User: One face of the human KIAA0049 protein poses a mixed problem: a β-strand whose backbone wants hydrogen-bonding partners, beside a helix that shows greasy side chains with acidic ones nearby. How can a nanobody satisfy both? Here are the sequences.
Target, KIAA0049 protein: GSSGSSGPHSMEPQVTLNVTFKNEIQSFLVSDPENTTWADIEAMVKVSFDLNTIQIKYLDEENEEVSINSQGEYEEALKMAVKQGNQLQMQVHEGSGPSSG
Starting nanobody, the first baseline: QVQLQESGGGLVQAGGSLRLSCAASGNVRGISLMGWYRQAPGKEREFVAGIGRSITAYADSVKGRFTISRDNAKNTVYLQMNSLKPEDTAVYYCAARDELVFSFYWGQGTQVTVSS

In silico complex, binder last:
Amino acid sequence: GSSGSSGPHSMEPQVTLNVTFKNEIQSFLVSDPENTTWADIEAMVKVSFDLNTIQIKYLDEENEEVSINSQGEYEEALKMAVKQGNQLQMQVHEGSGPSSG
Amino acid sequence: QVQLQESGGGLVQAGGSLRLSCAASGNVRGISLMGWYRQAPGKEREFVAGIGRSITAYADSVKGRFTISRDNAKNTVYLQMNSLKPEDTAVYYCAARDELVFSFYWGQGTQVTVSS
């Protein structure tokens, strides 16, 4: 049918995470942010940049770096993204610290 | 075991469109991420697009032109490629990740050639 005319906002709000690793930029579209876990995002970032261990950071309103290491920190990053028009710029760093494997 | 079968490649003029398909078969219940990579002659393989349960990802070079989608009932992932450019010429590979064994499964690849 013509269900596409059910309203201009029939799709759920989504958040775009613009993630940079070195000189590579990739866009991560999160269509259901409340049901997306940090683990899901971390896995996709690792696959997309072909990295094993990563550290993800963004800048807060005071231009200070904030690391995301947990679901709670991810949820705080989502609040920042909403304030910035449902998008957030993030940096990824390869973390290969001395931890034993 | 998972098998990936790609289709939809071919020759197209710049500005044209193609849709790639990748059907997964076998023991697919552990597959949570699927995606597309490409490799042009003389270059390293690069990520193009990926799809998970509620996330899609795109390399900056294809954002806005390519769309990845998934039909869970058919265990098939699609890559709609619009506004194709000669630099999109490559062998496109489908990949799937099994979370239980941390392994990637790869298709054999399908050639996409964009002529100017």
């Amino acid at each position: 049918g013509s269900s596409g005319s059910s309203g201009p906002h029939s799709m759920e709000p989504q958040v775009t995470l613009n993630v940079t690793f070195k000189n590579e930029i990739q866009s991560f579209l999160v269509s259901d942010p409340e049901n997306t876990t940090w683990a899901d995002i971390e896995a996709m970032v690792k696959v997309s940049f072909d990295l094993n261990t990563i550290q993800i950071k963004y800048l807060d309103e005071e231009n200070e770096e904030v690391s995301i290491n947990s679901q709670g920190e991810y949820e705080e990053a989502l609040k920042m993204a909403v304030k910035q028009g449902n998008q957030l710029q993030m940096q990824v760093h390869e973390g290969s610290g001395p931890s034993s494997g | 075991q998972v098998q990936l079968q790609e289709s939809g490649g071919g020759l197209v003029q710049a500005g044209g469109s193609l849709r790639l398909s990748c059907a997964a078969s076998g023991n697919v219940r552990g597959i949570s991420l699927m995606g597309w990579y490409r490799q042009a002659p003389g270059k390293e393989r690069e990520f193009v697009a990926g799809i998970g349960r509620s996330i899609t990802a795109y390399a900056d070079s294809v954002k806005g032109r390519f769309t990845i989608s998934r039909d869970n009932a058919k265990n098939t992932v699609y890559l709609q490629m619009n506004s194709l450019k000669p630099e999109d010429t490559a062998v496109y590979y489908c990949a799937a990740r099994d979370e239980l064994v941390f392994s990637f499964y790869w298709g054999q690849g399908t050639q996409v050639t964009v002529s100017s």

Expert: The starting design splits the work. In the binder's CDR2, S54, T56 and Y58 pair through their backbones with target S31, L29 and S27. I55 packs on target F28, I41 and M44, while L33 in CDR1 and F104 in CDR3 cover the helix around V47. Every structure and every outcome we discuss is computed; nobody has measured binding.

User: Start in CDR2. If we make I51P+I55F+T56N, do we lose affinity?

Expert: Yes, the predicted affinity falls a long way, so the baseline stands. I51 only grazes target M44, I55 fills the greasy pocket, and T56 pairs with L29. The model finds no trustworthy placement for the variant, so its new contacts can't be read. Proline's rigid ring may disturb the loop, but the three substitutions aren't separated.

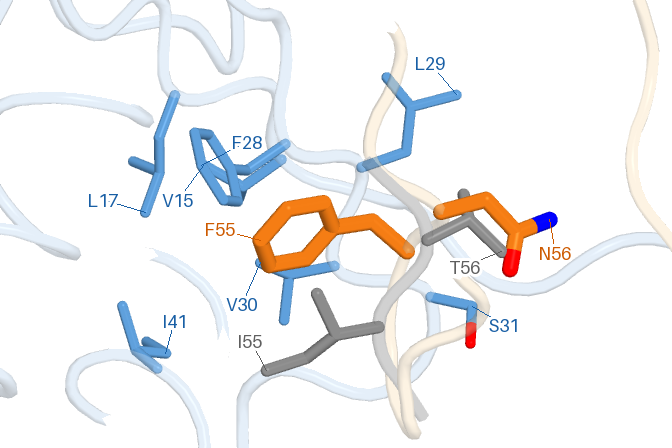
I55F and T56N laid onto the earlier design's pose, with old side chains in gray, new ones in orange and target residues such as F28, L29 and I41 in blue. These views use one predicted model apiece and draw its polar contacts as dashes; the discussion ignores those that don't recur across predictions.

User: Where does the G50F+I55L variant land relative to the baseline?

Expert: Far below it, by prediction, and the baseline is unchanged. G50 lies in CDR2 with light contact to target M44, and I55 is the pocket residue. Again no reliable pose emerges. Phenylalanine is vastly bigger than glycine, so crowding is a fair inference, though I55L may contribute.

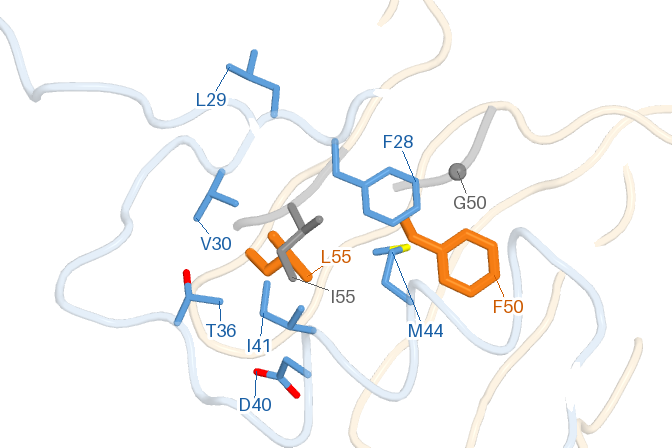
G50F and I55L near target residues F28, I41 and M44.

User: Suppose the baseline acquires I55T+Y58N. Which way would binding move?

Expert: Downward, and by a large margin, the model expects; neither substitution is kept. I55 gives greasy contact, while Y58, at the end of CDR2, pairs with target S27 and packs on L29. The variant has no dependable pose. Both new side chains are smaller and more polar, which probably suits these greasy contacts poorly.

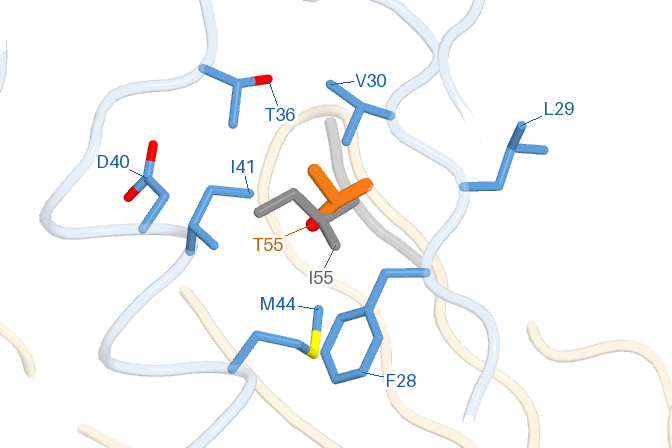
I55T near target residues F28, I41 and M44.

User: If we make I51M+Y58L, do we lose affinity?

Expert: Yes, a plain loss is predicted, and the baseline remains. M51 still just grazes target M44. L58 keeps the backbone bond to S27 but no longer packs on L29, and the binder's D60 loses its backbone bond with I25. R53 gains a salt bridge with D40, which evidently doesn't compensate. Leucine lacks tyrosine's broad aromatic ring, a likely part of the problem.

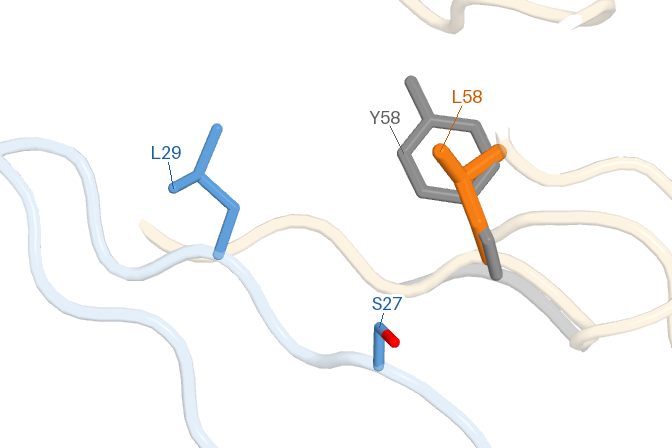
Y58L beside target residues S27 and L29.

User: Where does L33I+S54T land relative to the baseline?

Expert: Above it, in the model's ranking, so both substitutions carry forward into a new baseline. I33 packs on target A43, M44 and V47 just as L33 did, and T54 keeps the bonds to S31 and T36. The visible gain is elsewhere: R53 now forms a salt bridge with D40. That pairing of opposite charges may help, but the contacts don't say which substitution matters.

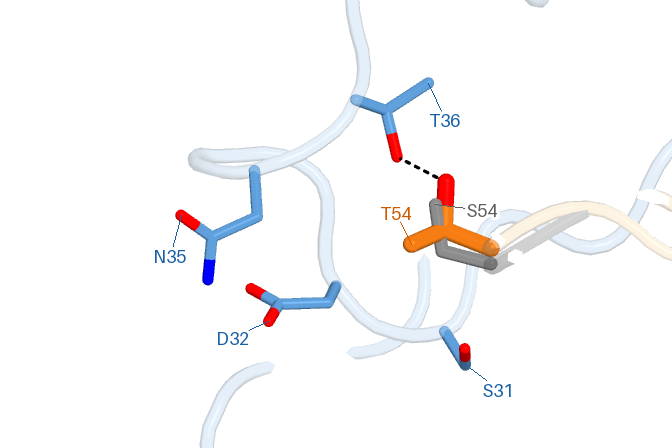
S54T near target residues S31, D32, N35 and T36.

User: Now CDR1. Suppose this new baseline acquires S32L. Which way would binding move?

Expert: Probably nowhere; the prediction is flat, and the substitution isn't adopted. Neither S32 nor L32 has a steady contact with the target, which fits a change with little effect.

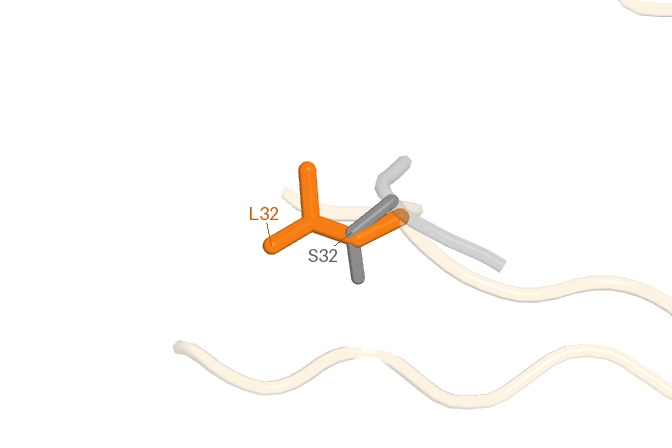
S32L, with no target residue close enough to be drawn.

User: If we make G50A+R53K+I55L, do we lose affinity?

Expert: Yes, the computed affinity drops plainly, and the baseline stays. A50 now packs on target M44, and L55 trades F28 for V30 while keeping T36, D40, I41 and M44. The clear loss is at 53: arginine bonded to the backbone of N35 and to D40's acid, whereas K53 holds nothing steadily. Lysine has the same charge but a smaller charged group, which may be why. Still, the three changes came together.

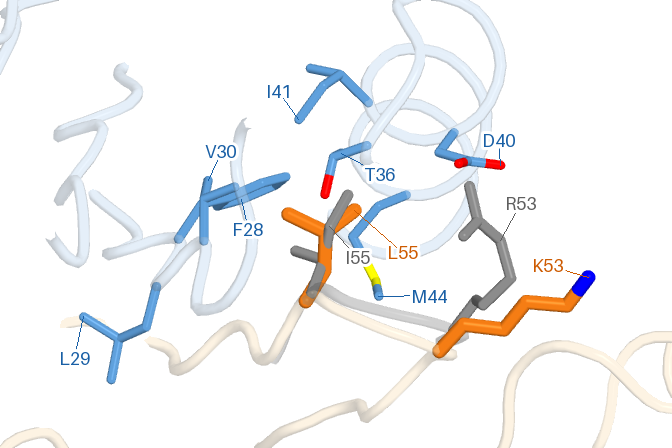
I55L and R53K near target residues T36, D40, I41 and M44.

User: Where does the I33R+E99D variant land relative to the baseline?

Expert: Far below it, the model predicts, so I33 and E99 stay. I33 covers target A43, M44 and V47; R33 keeps only M44. In CDR3, E99 made marginal contact with A43 and V47, and the shorter D99 makes none that lasts. Placing a charge against a greasy patch is the likelier fault, though the pair isn't separated.

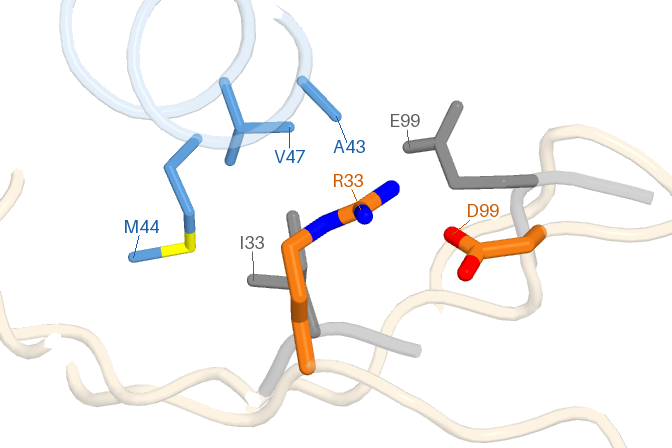
I33R and E99D near target residues A43, M44 and V47.

User: Suppose the baseline acquires I55W alone. Which way would binding move?

Expert: Sharply downward, by prediction, and I55 stays. In the current baseline it packs on target F28, T36, D40, I41 and M44. With tryptophan there is no reliable pose. Here one substitution bears the whole effect, and the large double ring is probably too bulky for the space isoleucine fills.

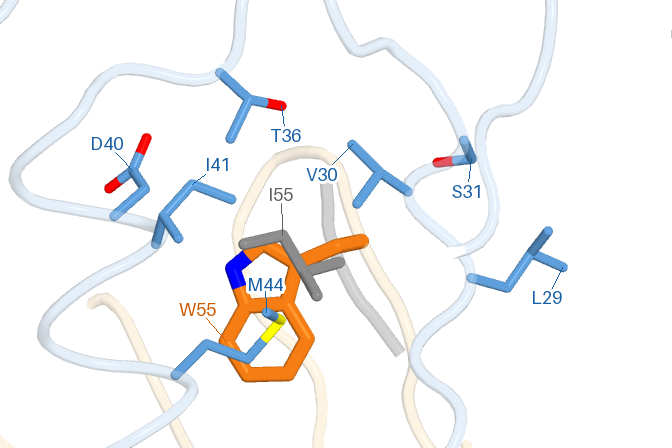
I55W near target residues L29, T36, I41 and M44.

User: And the opposite extreme: if we make I55G, do we lose affinity?

Expert: Yes, a large loss is expected, and the baseline doesn't change. Glycine has no side chain to replace isoleucine's contacts, and the model can't place the variant with confidence. An unfilled pocket is the simplest inference.

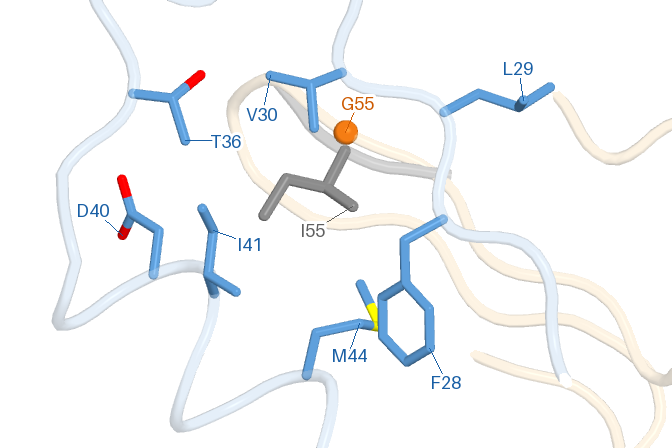
I55G laid onto the earlier design's pose, near target residues F28, I41 and M44.

User: Where does R53L+I55F+Y58S land relative to the baseline?

Expert: Far below it, according to the model; none of the three is kept. L53 loses arginine's bonds to N35 and D40. F55 still packs on target F28, D40 and I41 and adds V30, but gives up T36 and M44. S58 keeps its backbone bond to S27 without the packing on L29. New contacts from Y37 and T54 don't make up for this. Losing charge at 53 and aromatic surface at 58 plausibly hurts, in unknown proportions.

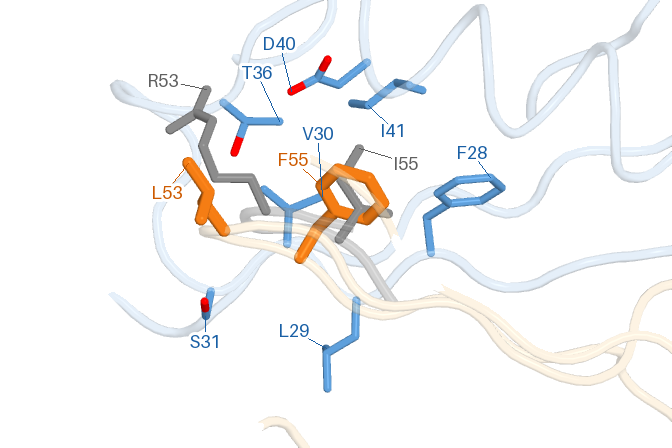
I55F and R53L near target residues F28, V30, D40 and I41.

User: Suppose the baseline acquires G52T, in the middle of CDR2. Which way would binding move?

Expert: Probably nowhere; predicted binding holds level, and G52 is retained. T52 grazes target M44 much as glycine did. F47 gains packing on M44 while R53 loses its salt bridge with D40, so the two shifts may roughly cancel.

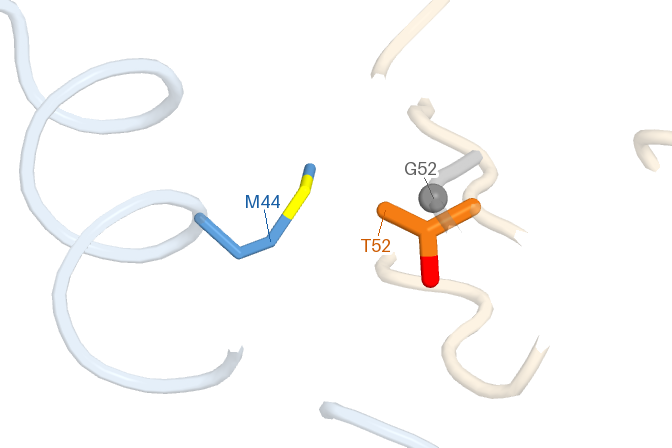
G52T beside target residue M44.

User: If we make G50F+A57K, do we lose affinity?

Expert: Yes, severely, in the model's estimate, and the baseline stands. A57, also in CDR2, packs on target F28 and M44; G50 sits lightly by M44. No trustworthy pose is found. Bulk at 50 and a long charged chain at 57 both look ill-suited to close greasy contact, but their shares are unknown.

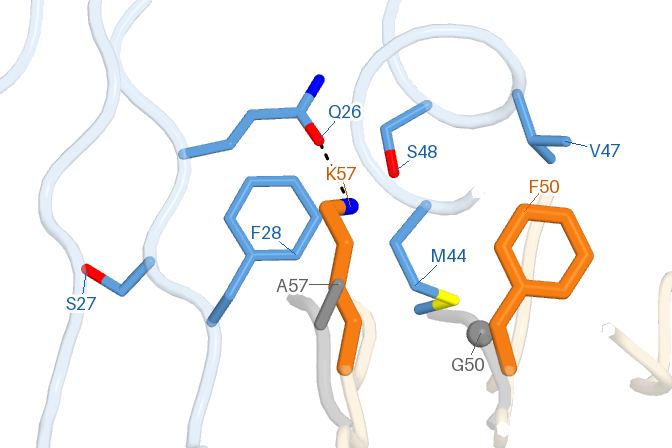
G50F and A57K near target residues F28, M44 and V47.

User: Where does the G52L variant land relative to the baseline?

Expert: Above it, by prediction, so L52 joins the baseline. Where glycine only grazed target M44, leucine packs on M44 and D40. T54 also gains contact with D32, while A57 lets go of M44. This is a single substitution, and the added greasy surface against M44 is the likely reason.

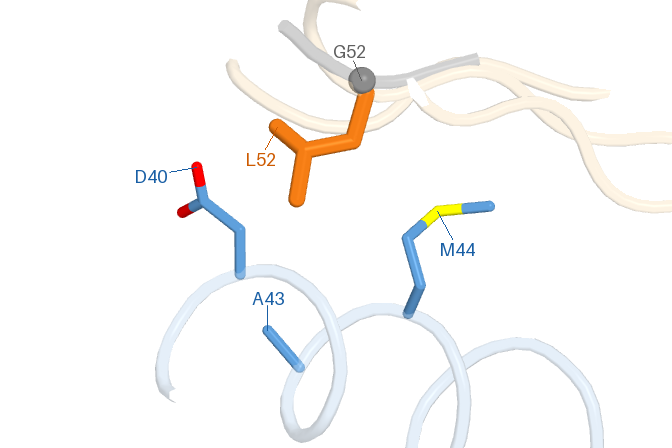
G52L near target residues D40, A43 and M44.

User: Suppose that baseline acquires Y58F. Which way would binding move?

Expert: It most likely stays flat, and Y58 is kept. F58 holds both the backbone bond to target S27 and the packing on L29. The only thing removed is tyrosine's hydroxyl, which therefore seems to matter little here.

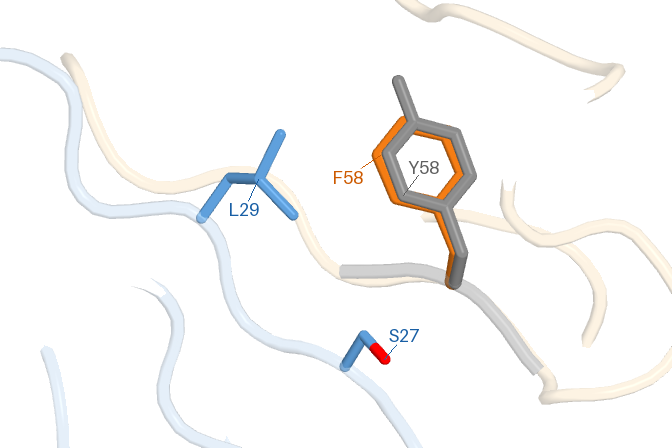
Y58F beside target residues S27 and L29.

User: If we make I55T+R97W, do we lose affinity?

Expert: Yes, a plain drop is predicted, and neither is carried forward. T55 retains only target M44 from isoleucine's contacts. In CDR3, W97 packs on V47 as R97 did. T54 loses its paired backbone bond with S31 and its bond to T36. The small, polar threonine probably fills the pocket poorly, though R97W was present too.

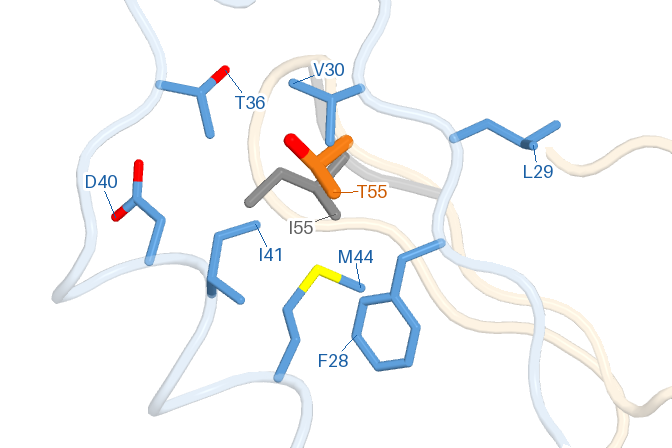
I55T near target residues F28, T36, I41 and M44.

User: Where does G30N+S32L+R97W land relative to the baseline?

Expert: Above it, the model predicts, and all three substitutions are adopted. N30 and L32, in CDR1, have no steady target contact, like the residues they replace. W97 still packs on V47, and T54 again loses those bonds to S31 and T36. The contacts therefore don't explain the gain. Tryptophan's broad aromatic surface might suit V47, but nothing isolates it.

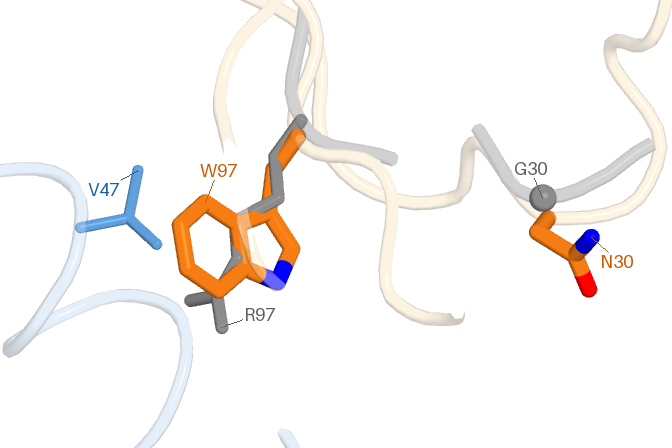
R97W and G30N, with target residue V47 drawn.

User: So which design finishes on top?

Expert: That last variant, which combines L33I, S54T, G52L, G30N, S32L and R97W. It is predicted to be far better than the starting nanobody, with a confidently modelled interface.
Final design: QVQLQESGGGLVQAGGSLRLSCAASGNVRNILIMGWYRQAPGKEREFVAGILRTITAYADSVKGRFTISRDNAKNTVYLQMNSLKPEDTAVYYCAAWDELVFSFYWGQGTQVTVSS

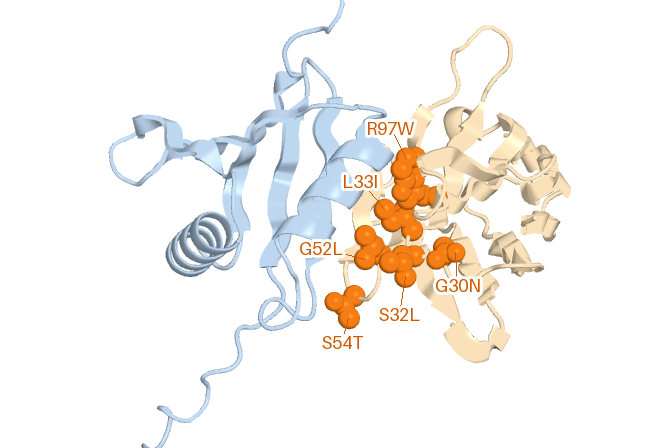
The whole final complex, with the target in pale blue, the binder in pale orange and the changed side chains as orange spheres.

User: What does this target want from a binder, then?

Expert: The predictions favor a CDR2 that pairs with the target's strand and fills the greasy pocket beside it. Position 55 is the strictest: keep isoleucine. Tryptophan and glycine each fail alone, and leucine, threonine and phenylalanine appear only in losing combinations.

At 52, leucine helps by covering M44, while threonine is neutral. At 58, keep an aromatic ring; phenylalanine matches tyrosine, and the sets with leucine, asparagine or serine all lose. At 33, use a greasy side chain such as isoleucine against A43, M44 and V47, and be wary of charge.

Arginine at 53 suits D40, and the sets replacing it lose, yet G52T gives up that salt bridge at no predicted cost. So treat it as useful, not proven essential. Keep 50 small, since both sets with phenylalanine there fail badly, and be cautious about lysine at 57. Tryptophan at 97 is worth trying against V47, with its own contribution still unresolved.